Biochemist: The target is the EIIA component of an ascorbate-specific PTS system from Eubacteriales: MITDFLNEKTIQLKVKAVDREDAIRKAAACLVEEKKIKQDYIEQMIEALHKFGPYIVVIPGIALAHAEAGSTVMEECMSMMTLKEPIAFGHESNDPVSVVIVIASNTKDKHLEVLMDMSKLLMKKEFIQLLNESEDVNEILNYFKIEEEKK

The starting design is a 90-residue minibinder: MSVEERLEELIEELLELARNDGSPEEVKKVMRKAVKLSVEEKDFKFVYHRLYDAAEKESDPEIAKRIAFIIQVVSMYFINYLAEKEREKQ

Computed backbone of the complex, before any changes:
Amino acid sequence: MITDFLNEKTIQLKVKAVDREDAIRKAAACLVEEKKIKQDYIEQMIEALHKFGPYIVVIPGIALAHAEAGSTVMEECMSMMTLKEPIAFGHESNDPVSVVIVIASNTKDKHLEVLMDMSKLLMKKEFIQLLNESEDVNEILNYFKIEEEKK
Amino acid sequence: MSVEERLEELIEELLELARNDGSPEEVKKVMRKAVKLSVEEKDFKFVYHRLYDAAEKESDPEIAKRIAFIIQVVSMYFINYLAEKEREKQ
């Protein structure tokens, strides 16, 4: 469940970042601090971004950052960060980005499951509006609780 | 030819590009074809699992890394495709 991964330590709201690399590093830093991922996982995310461009900007305004499942991930985890000012990631149609979500998994099947679950939420207009407007972590956590109860 | 047979041809093309260090632009073109043909979730899961199986069997660590990047990017192309299709309905 997404609520198993997100809490006050892994959700950051209205953060200032200077560019897309800084945004990814800041979004993932809490996971390194909690020893859930190694720093190498962050570098892997940035390496793929440089090689393939901003493929992680999957819908207008939202980047879904991830890297290879493997030994740089100590346990399944997620972080979510909203930006005080939107940042250009270089995506032709989905820029600028105002939300960066980091997903890390150490198994391939769980990784796909979490990506698909998150993608379904990102298609909901009210969730996108909540992410763009909220300044209260508890609003976001309560939204996830309500959505999980509907299942 | 079945959808799965067509997807297997595209998957083999992606794997050949990984083996030969094909350009990102060539890789992206094949990824887009595979995503467009994968109109259902089960079709994409077929692509995903086949690519992961290939990465696990691969003994060359550089080729395995290239396959892993392909899996990462094609997964996001599929999510983007689903989101665009959803927006077209609105």
């Amino acid at each position: 469940m997404i609520t198993d991964f997100l809490n006050e330590k892994t959700i950051q709201l209205k953060v200032k970042a200077v560019d897309r690399e800084d945004a990814i590093r800041k979004a993932a830093a809490c996971l390194v601090e909690e020893k859930k991922i190694k720093q190498d996982y962050i570098e892997q995310m940035i390496e793929a971004l440089h090689k393939f461009g901003p493929y992680i900007v999957v819908i207008p305004g939202i980047a879904l950052a991830h890297a290879e499942a493997g030994s740089t991930v100590m346990e399944e985890c997620m972080s979510m960060m909203t930006l005080k000012e939107p940042i250009a990631f270089g995506h032709e149609s989905n820029d600028p980005v105002s939300v960066v979500i980091v997903i890390a998994s150490n198994t391939k099947d769980k990784h796909l499951e979490v990506l698909m679950d998150m993608s379904k939420l990102l298609m909901k207009k009210e969730f996108i509006q909540l992410l763009n407007e909220s300044e209260d972590v508890n609003e976001i956590l309560n939204y996830f609780k309500i959505e999980e109860e509907k299942k | 030819m079945s959808v799965e047979e067509r997807l297997e041809e595209l998957i083999e093309e992606l794997l050949e590009l990984a083996r030969n260090d094909g350009s990102p632009e060539e890789v992206k073109k094949v990824m887009r074809k595979a995503v467009k043909l994968s109109v259902e979730e089960k079709d994409f899961k077929f692509v995903y699992h086949r690519l992961y199986d290939a990465a696990e069997k691969e003994s060359d660590p550089e080729i395995a890394k290239r396959i892993a990047f392909i899996i990462q990017v094609v997964s996001m192309y599929f999510i983007n495709y689903l989101a665009e299709k959803e927006r077209e309905k609105q």

How does it sit?

Structural biologist: Every structure and outcome here is computed, with no experimental check. The binder's helix 4 lies across target Y55, V58 and H66. Helix 3 runs along target K108, L112 and M116, and helix 2 meets target F52.

Biochemist: Does M76G make the binder stickier?

Structural biologist: Yes, it is predicted to be stickier. In helix 4, methionine rests against target Y55, V58, L64, H66 and L115, while glycine only grazes that patch. Removing bulk may let the helix settle better, and binder F44 now reaches target M116. This becomes the template, our best design so far.

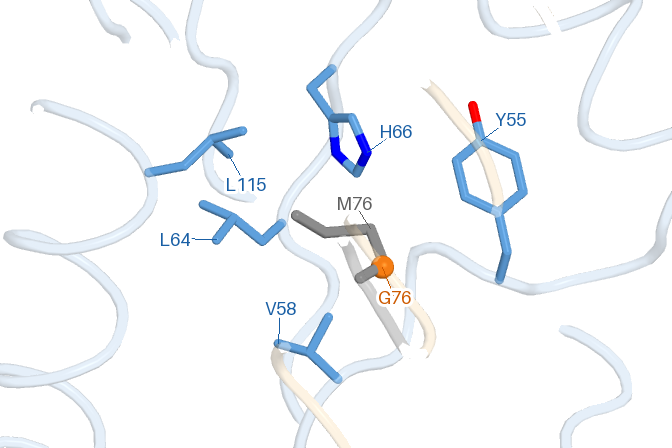
M76G near target Y55, V58 and H66, with the old side chain gray, the new one orange and target residues blue. Only one of the repeated predictions is pictured each time, with dashes for its possible hydrogen bonds; the text goes by what most predictions agree on, which may be fewer bonds.

Biochemist: Suppose F69N were present. Would binding be poorer?

Structural biologist: No, it is modelled as about the same, so the template stays. Asparagine gives up the ring's packing against target E47 and A48, which seems dispensable.

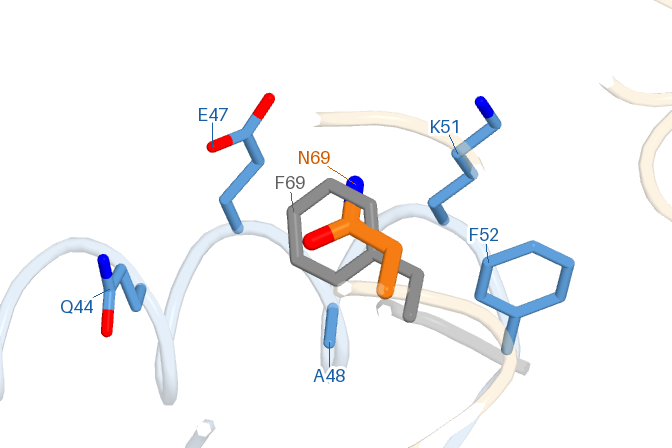
F69N beside target E47, A48 and F52.

Biochemist: How does a variant with Y52R and E86D compare?

Structural biologist: Its predicted affinity falls far short. In helix 3, arginine still touches target K108 and pairs with target E68, but loses tyrosine's hydrogen bond to the target's A69 backbone. Binder residue 86 keeps touching target M123. Positive charge beside K108 may hurt, though this pair cannot establish that.

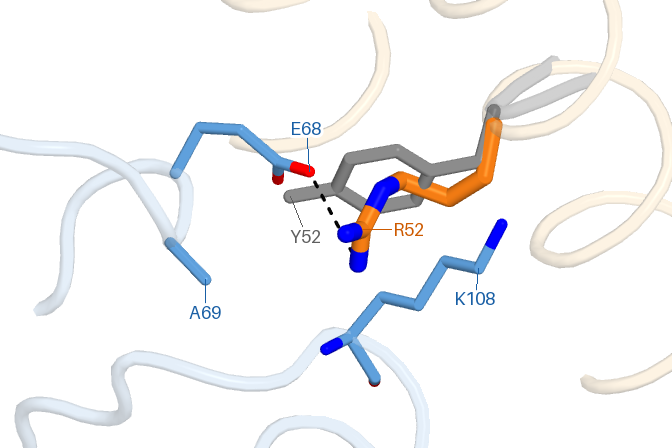
Y52R with target E68, A69 and K108.

Biochemist: What is the effect of F44K?

Structural biologist: Unfavourable: predicted binding suffers. Phenylalanine covers target L112 and M116, whereas lysine touches only M116. A charged group probably suits this greasy patch poorly.

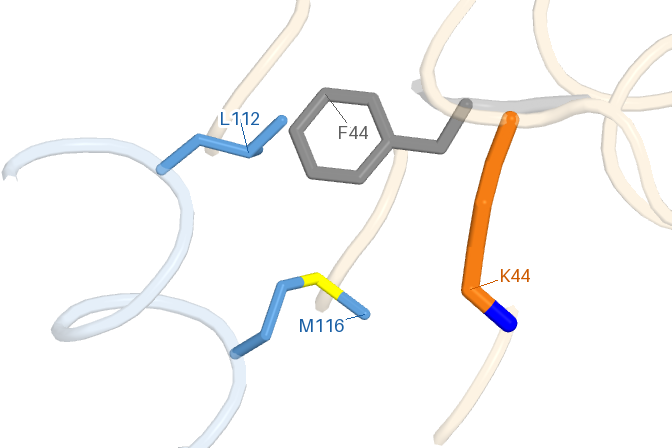
F44K against target L112 and M116.

Biochemist: Does Y52E reduce affinity?

Structural biologist: No, computed affinity hardly moves, and we keep the template. Glutamate loses the hydrogen bond to target A69 and approaches the like-charged E68, but a salt bridge to target K108 may compensate.

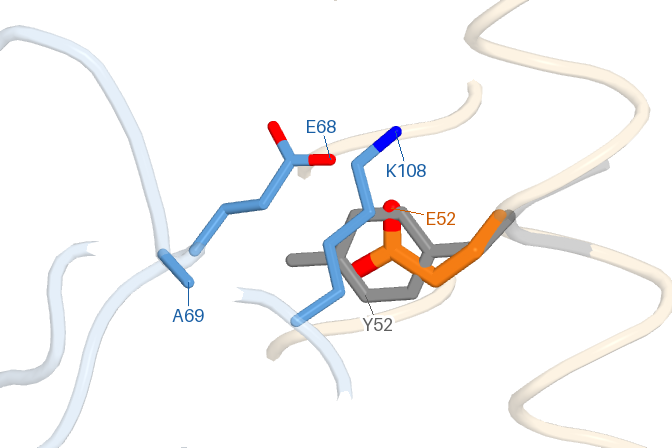
Y52E among target E68, A69 and K108.

Biochemist: Is Y48P an upgrade?

Structural biologist: No, a predicted downgrade. Tyrosine lies against target K108 and L112 and hydrogen-bonds to the K108 backbone. Proline merely brushes L112, and may also distort helix 3.

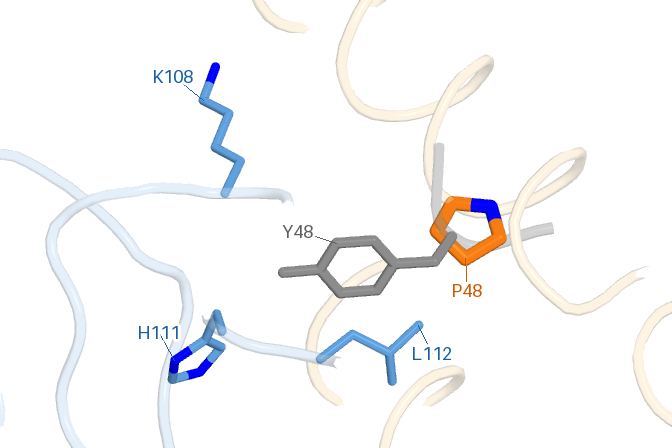
Y48P near target K108, H111 and L112.

Biochemist: Does Y77L make it stickier?

Structural biologist: No, about equally sticky in the prediction, so it is not kept. Tyrosine leans on target Y55, while leucine finds no lasting partner. That ring contact appears optional.

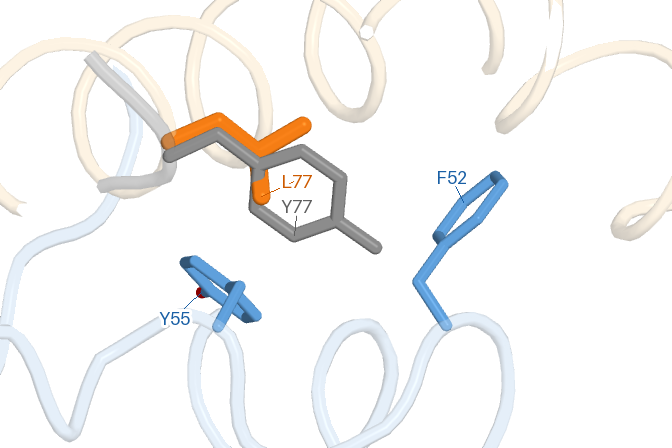
Y77L beside target F52 and Y55.

Biochemist: Suppose we had R32K and Q72Y. Would binding be poorer?

Structural biologist: Yes, far poorer by prediction. Neither residue at binder position 32 holds the target. At 72, tyrosine loses glutamine's hydrogen bonds to target Q44 and Y55, while adding contact with A48 and a bond to the H66 backbone. Crowding by the ring is plausible, but the mutations are not separated.

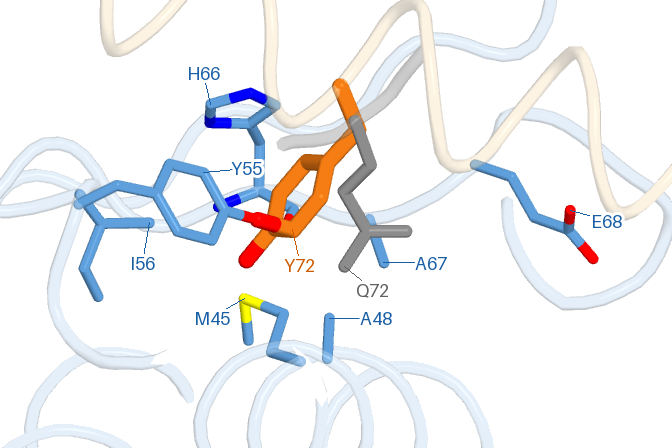
Q72Y among target A48, Y55, H66 and A67.

Biochemist: How does the F44V variant compare?

Structural biologist: Its predicted affinity closely matches the template's, which stays. Valine leaves target M116 and only skims L112. Given the lysine result, being nonpolar may matter more here than being large.

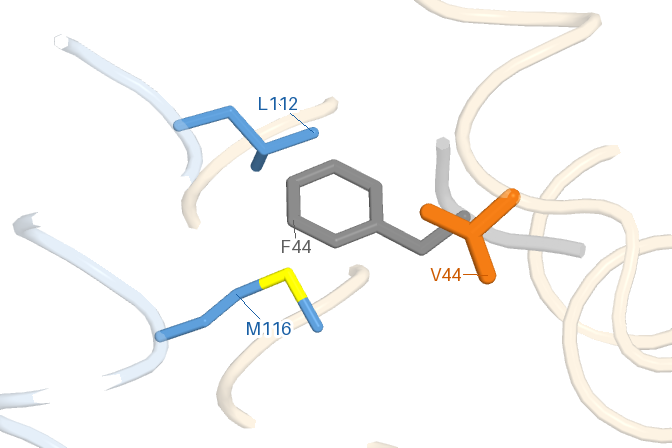
F44V facing target L112 and M116.

Biochemist: What do Y48K and G76A do together?

Structural biologist: Predicted binding suffers badly. Lysine keeps contact with target L112 but loses the packing and hydrogen bond at K108. Alanine presses on target Y55, and binder Q72 shifts toward target E68. Either mutation could be responsible.

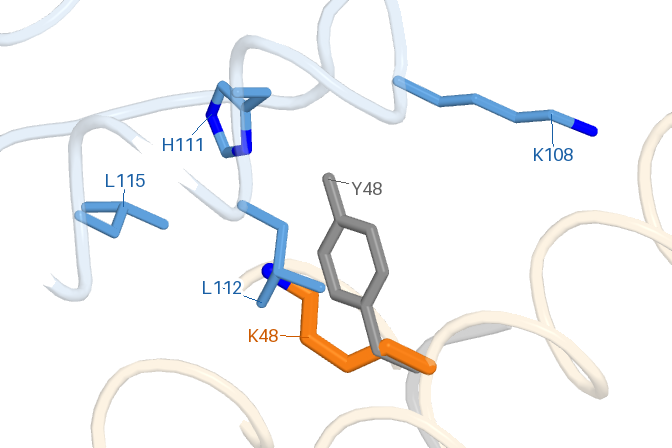
Y48K near target K108, L112 and L115.

Biochemist: Do E41D and D53G reduce affinity?

Structural biologist: No, modelled affinity is much the same, and neither is kept. The shorter acid at 41 still touches target M116 and pairs with K120. Glycine at 53 drops a salt bridge to target K108, apparently an expendable one.

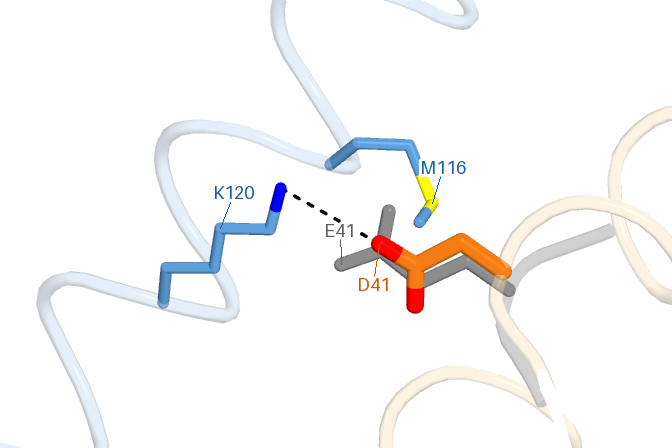
E41D with target M116 and K120.

Biochemist: Is F69L with Q72P an upgrade?

Structural biologist: Yes, a predicted upgrade, and both enter the template. Leucine preserves the packing on target E47 and A48. Proline sheds glutamine's side-chain hydrogen bonds but still nestles against target Y55, H66 and A67, keeping the backbone bond to H66. Its compact ring may fit well there, though neither mutation can be credited alone.

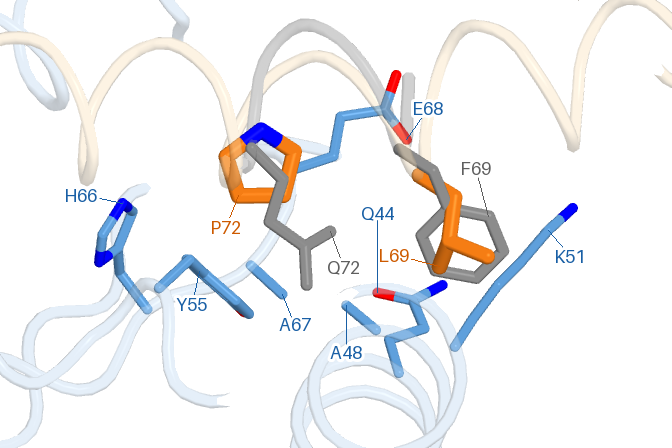
Q72P and F69L near target A48, Y55, H66 and A67.

Biochemist: Does E86D alone make it stickier?

Structural biologist: No, predicted binding is about equal, so E86 stays. Either acid touches target M123. This points to Y52R as the problem in the earlier pair, although the template has since changed.

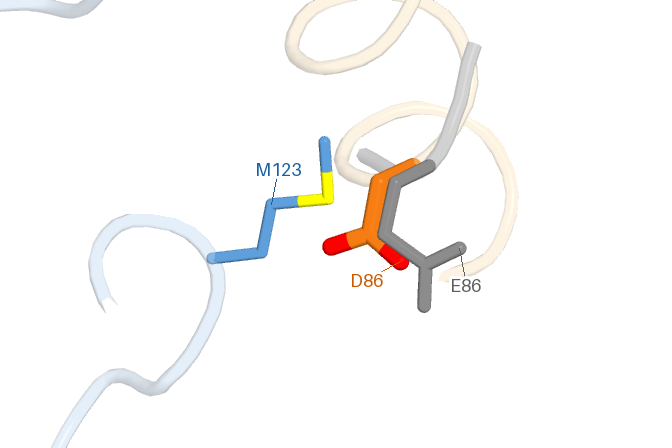
E86D beside target M123.

Biochemist: Suppose P24H were present. Would binding be poorer?

Structural biologist: Yes, poorer in the prediction. Proline in helix 2 sits against target K51 and F52. Histidine leaves K51 and hydrogen-bonds to the F52 backbone, while binder K28 loses its packing on F52. The new bond may not repay that lost fit.

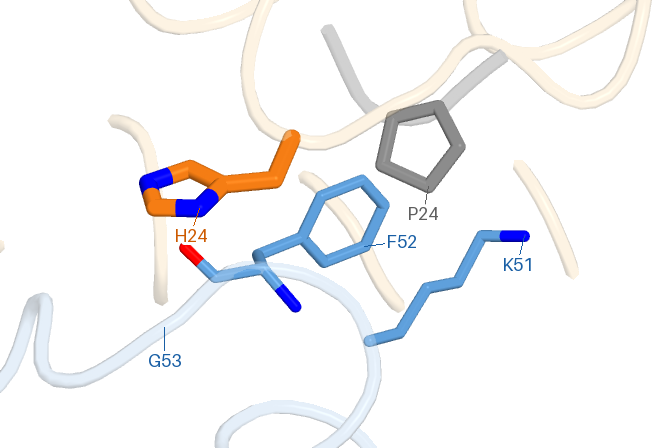
P24H next to target K51 and F52.

Biochemist: How does the L69A variant compare?

Structural biologist: Its computed affinity is close to the template's, and leucine stays. Alanine gives up packing on target E47 and A48, and binder K65 loses its salt bridge to E47. As with asparagine, little seems to depend on filling this spot.

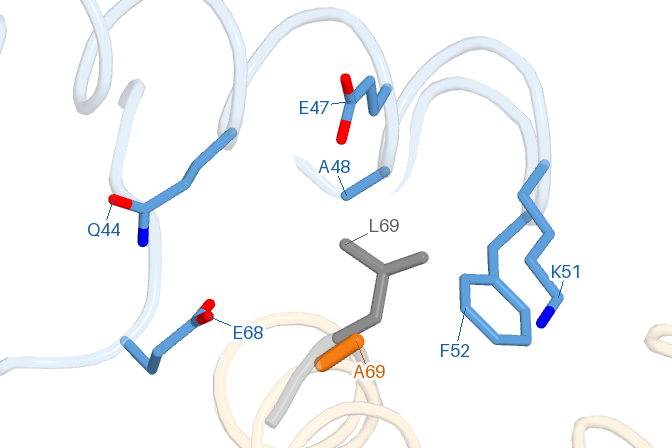
L69A near target E47, A48 and E68.

Biochemist: What is the effect of L69W?

Structural biologist: Unfavourable, by prediction. Tryptophan rests on target K51 instead of E47 and A48. The salt bridge from binder K65 goes too, but alanine loses that harmlessly, so excess bulk is the likelier cause.

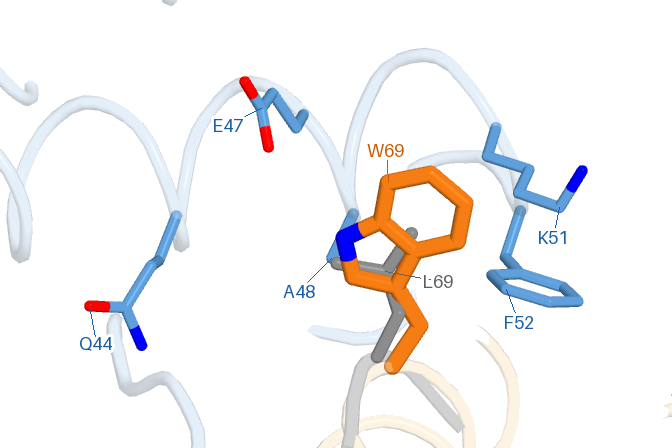
L69W near target E47, A48 and K51.

Biochemist: Does H49D reduce affinity?

Structural biologist: No, it raises predicted affinity and joins the template. Histidine touches target K108 and hydrogen-bonds to D109. Aspartate forms a salt bridge with K108, and binder K45 now pairs with D109. These pairings seem to outweigh the like charges they also bring together.

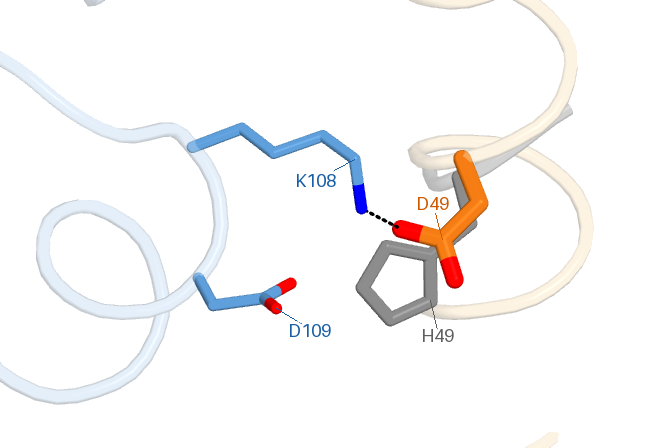
H49D with target K108 and D109.

Biochemist: Is Y52W an upgrade?

Structural biologist: No, a predicted downgrade. Tryptophan packs against target E68, A69 and K108 but lacks tyrosine's hydrogen bond to A69. Glutamate does without that bond too, so perhaps the trouble is losing it with no salt bridge to K108 in return, or simply the larger ring.

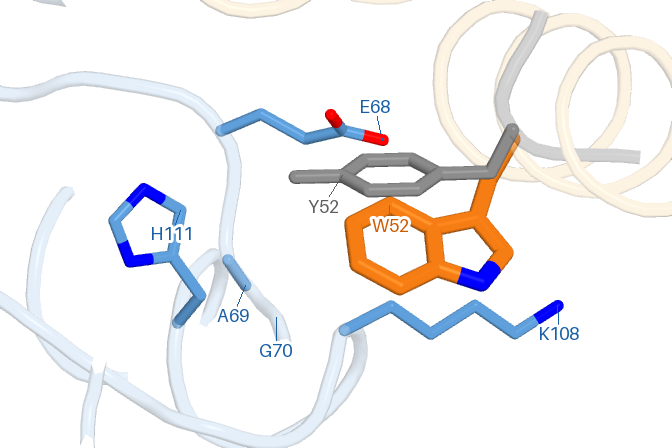
Y52W among target E68, A69 and K108.

Biochemist: Which design is best overall?

Structural biologist: The one carrying H49D, F69L, Q72P and M76G. It is predicted to bind far better than the start, with a confidently modelled interface. Its sequence is: MSVEERLEELIEELLELARNDGSPEEVKKVMRKAVKLSVEEKDFKFVYDRLYDAAEKESDPEIAKRIALIIPVVSGYFINYLAEKEREKQ

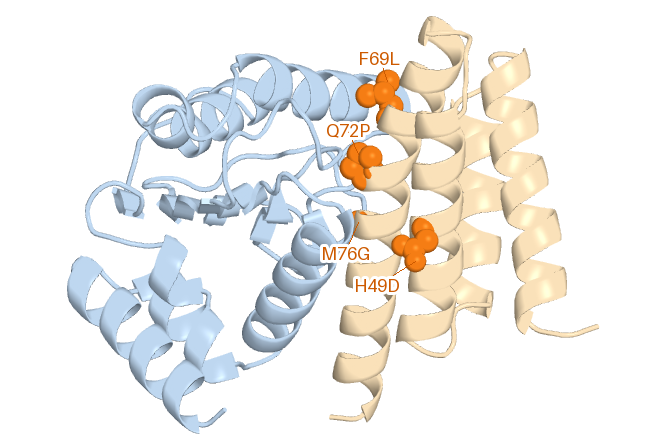
The final complex, with the target pale blue, the binder pale orange and side chains differing from the start as orange spheres.

Biochemist: So what does this target want from a binder?

Structural biologist: The predictions favor a compact helix 4 face over target Y55 and H66, with glycine at binder position 76 and proline at 72, the latter seen only together with L69. Binder V73 and I79 add nonpolar packing, though neither is varied. Along helix 3, they favor a nonpolar residue at 44 near target L112, tyrosine at 48, aspartate at 49 to meet target K108, and tyrosine or glutamate at 52. Proline suits position 24, against target K51 and F52.

Binder positions 41, 53, 77 and 86 tolerate the changes tried, and 69 accepts anything tried short of tryptophan. The predictions argue against lysine at 44, proline at 48, histidine at 24 and tryptophan at 52 or 69. Arginine at 52, tyrosine at 72, lysine at 48 and alanine at 76 are also suspect, though each appears only in a double mutant.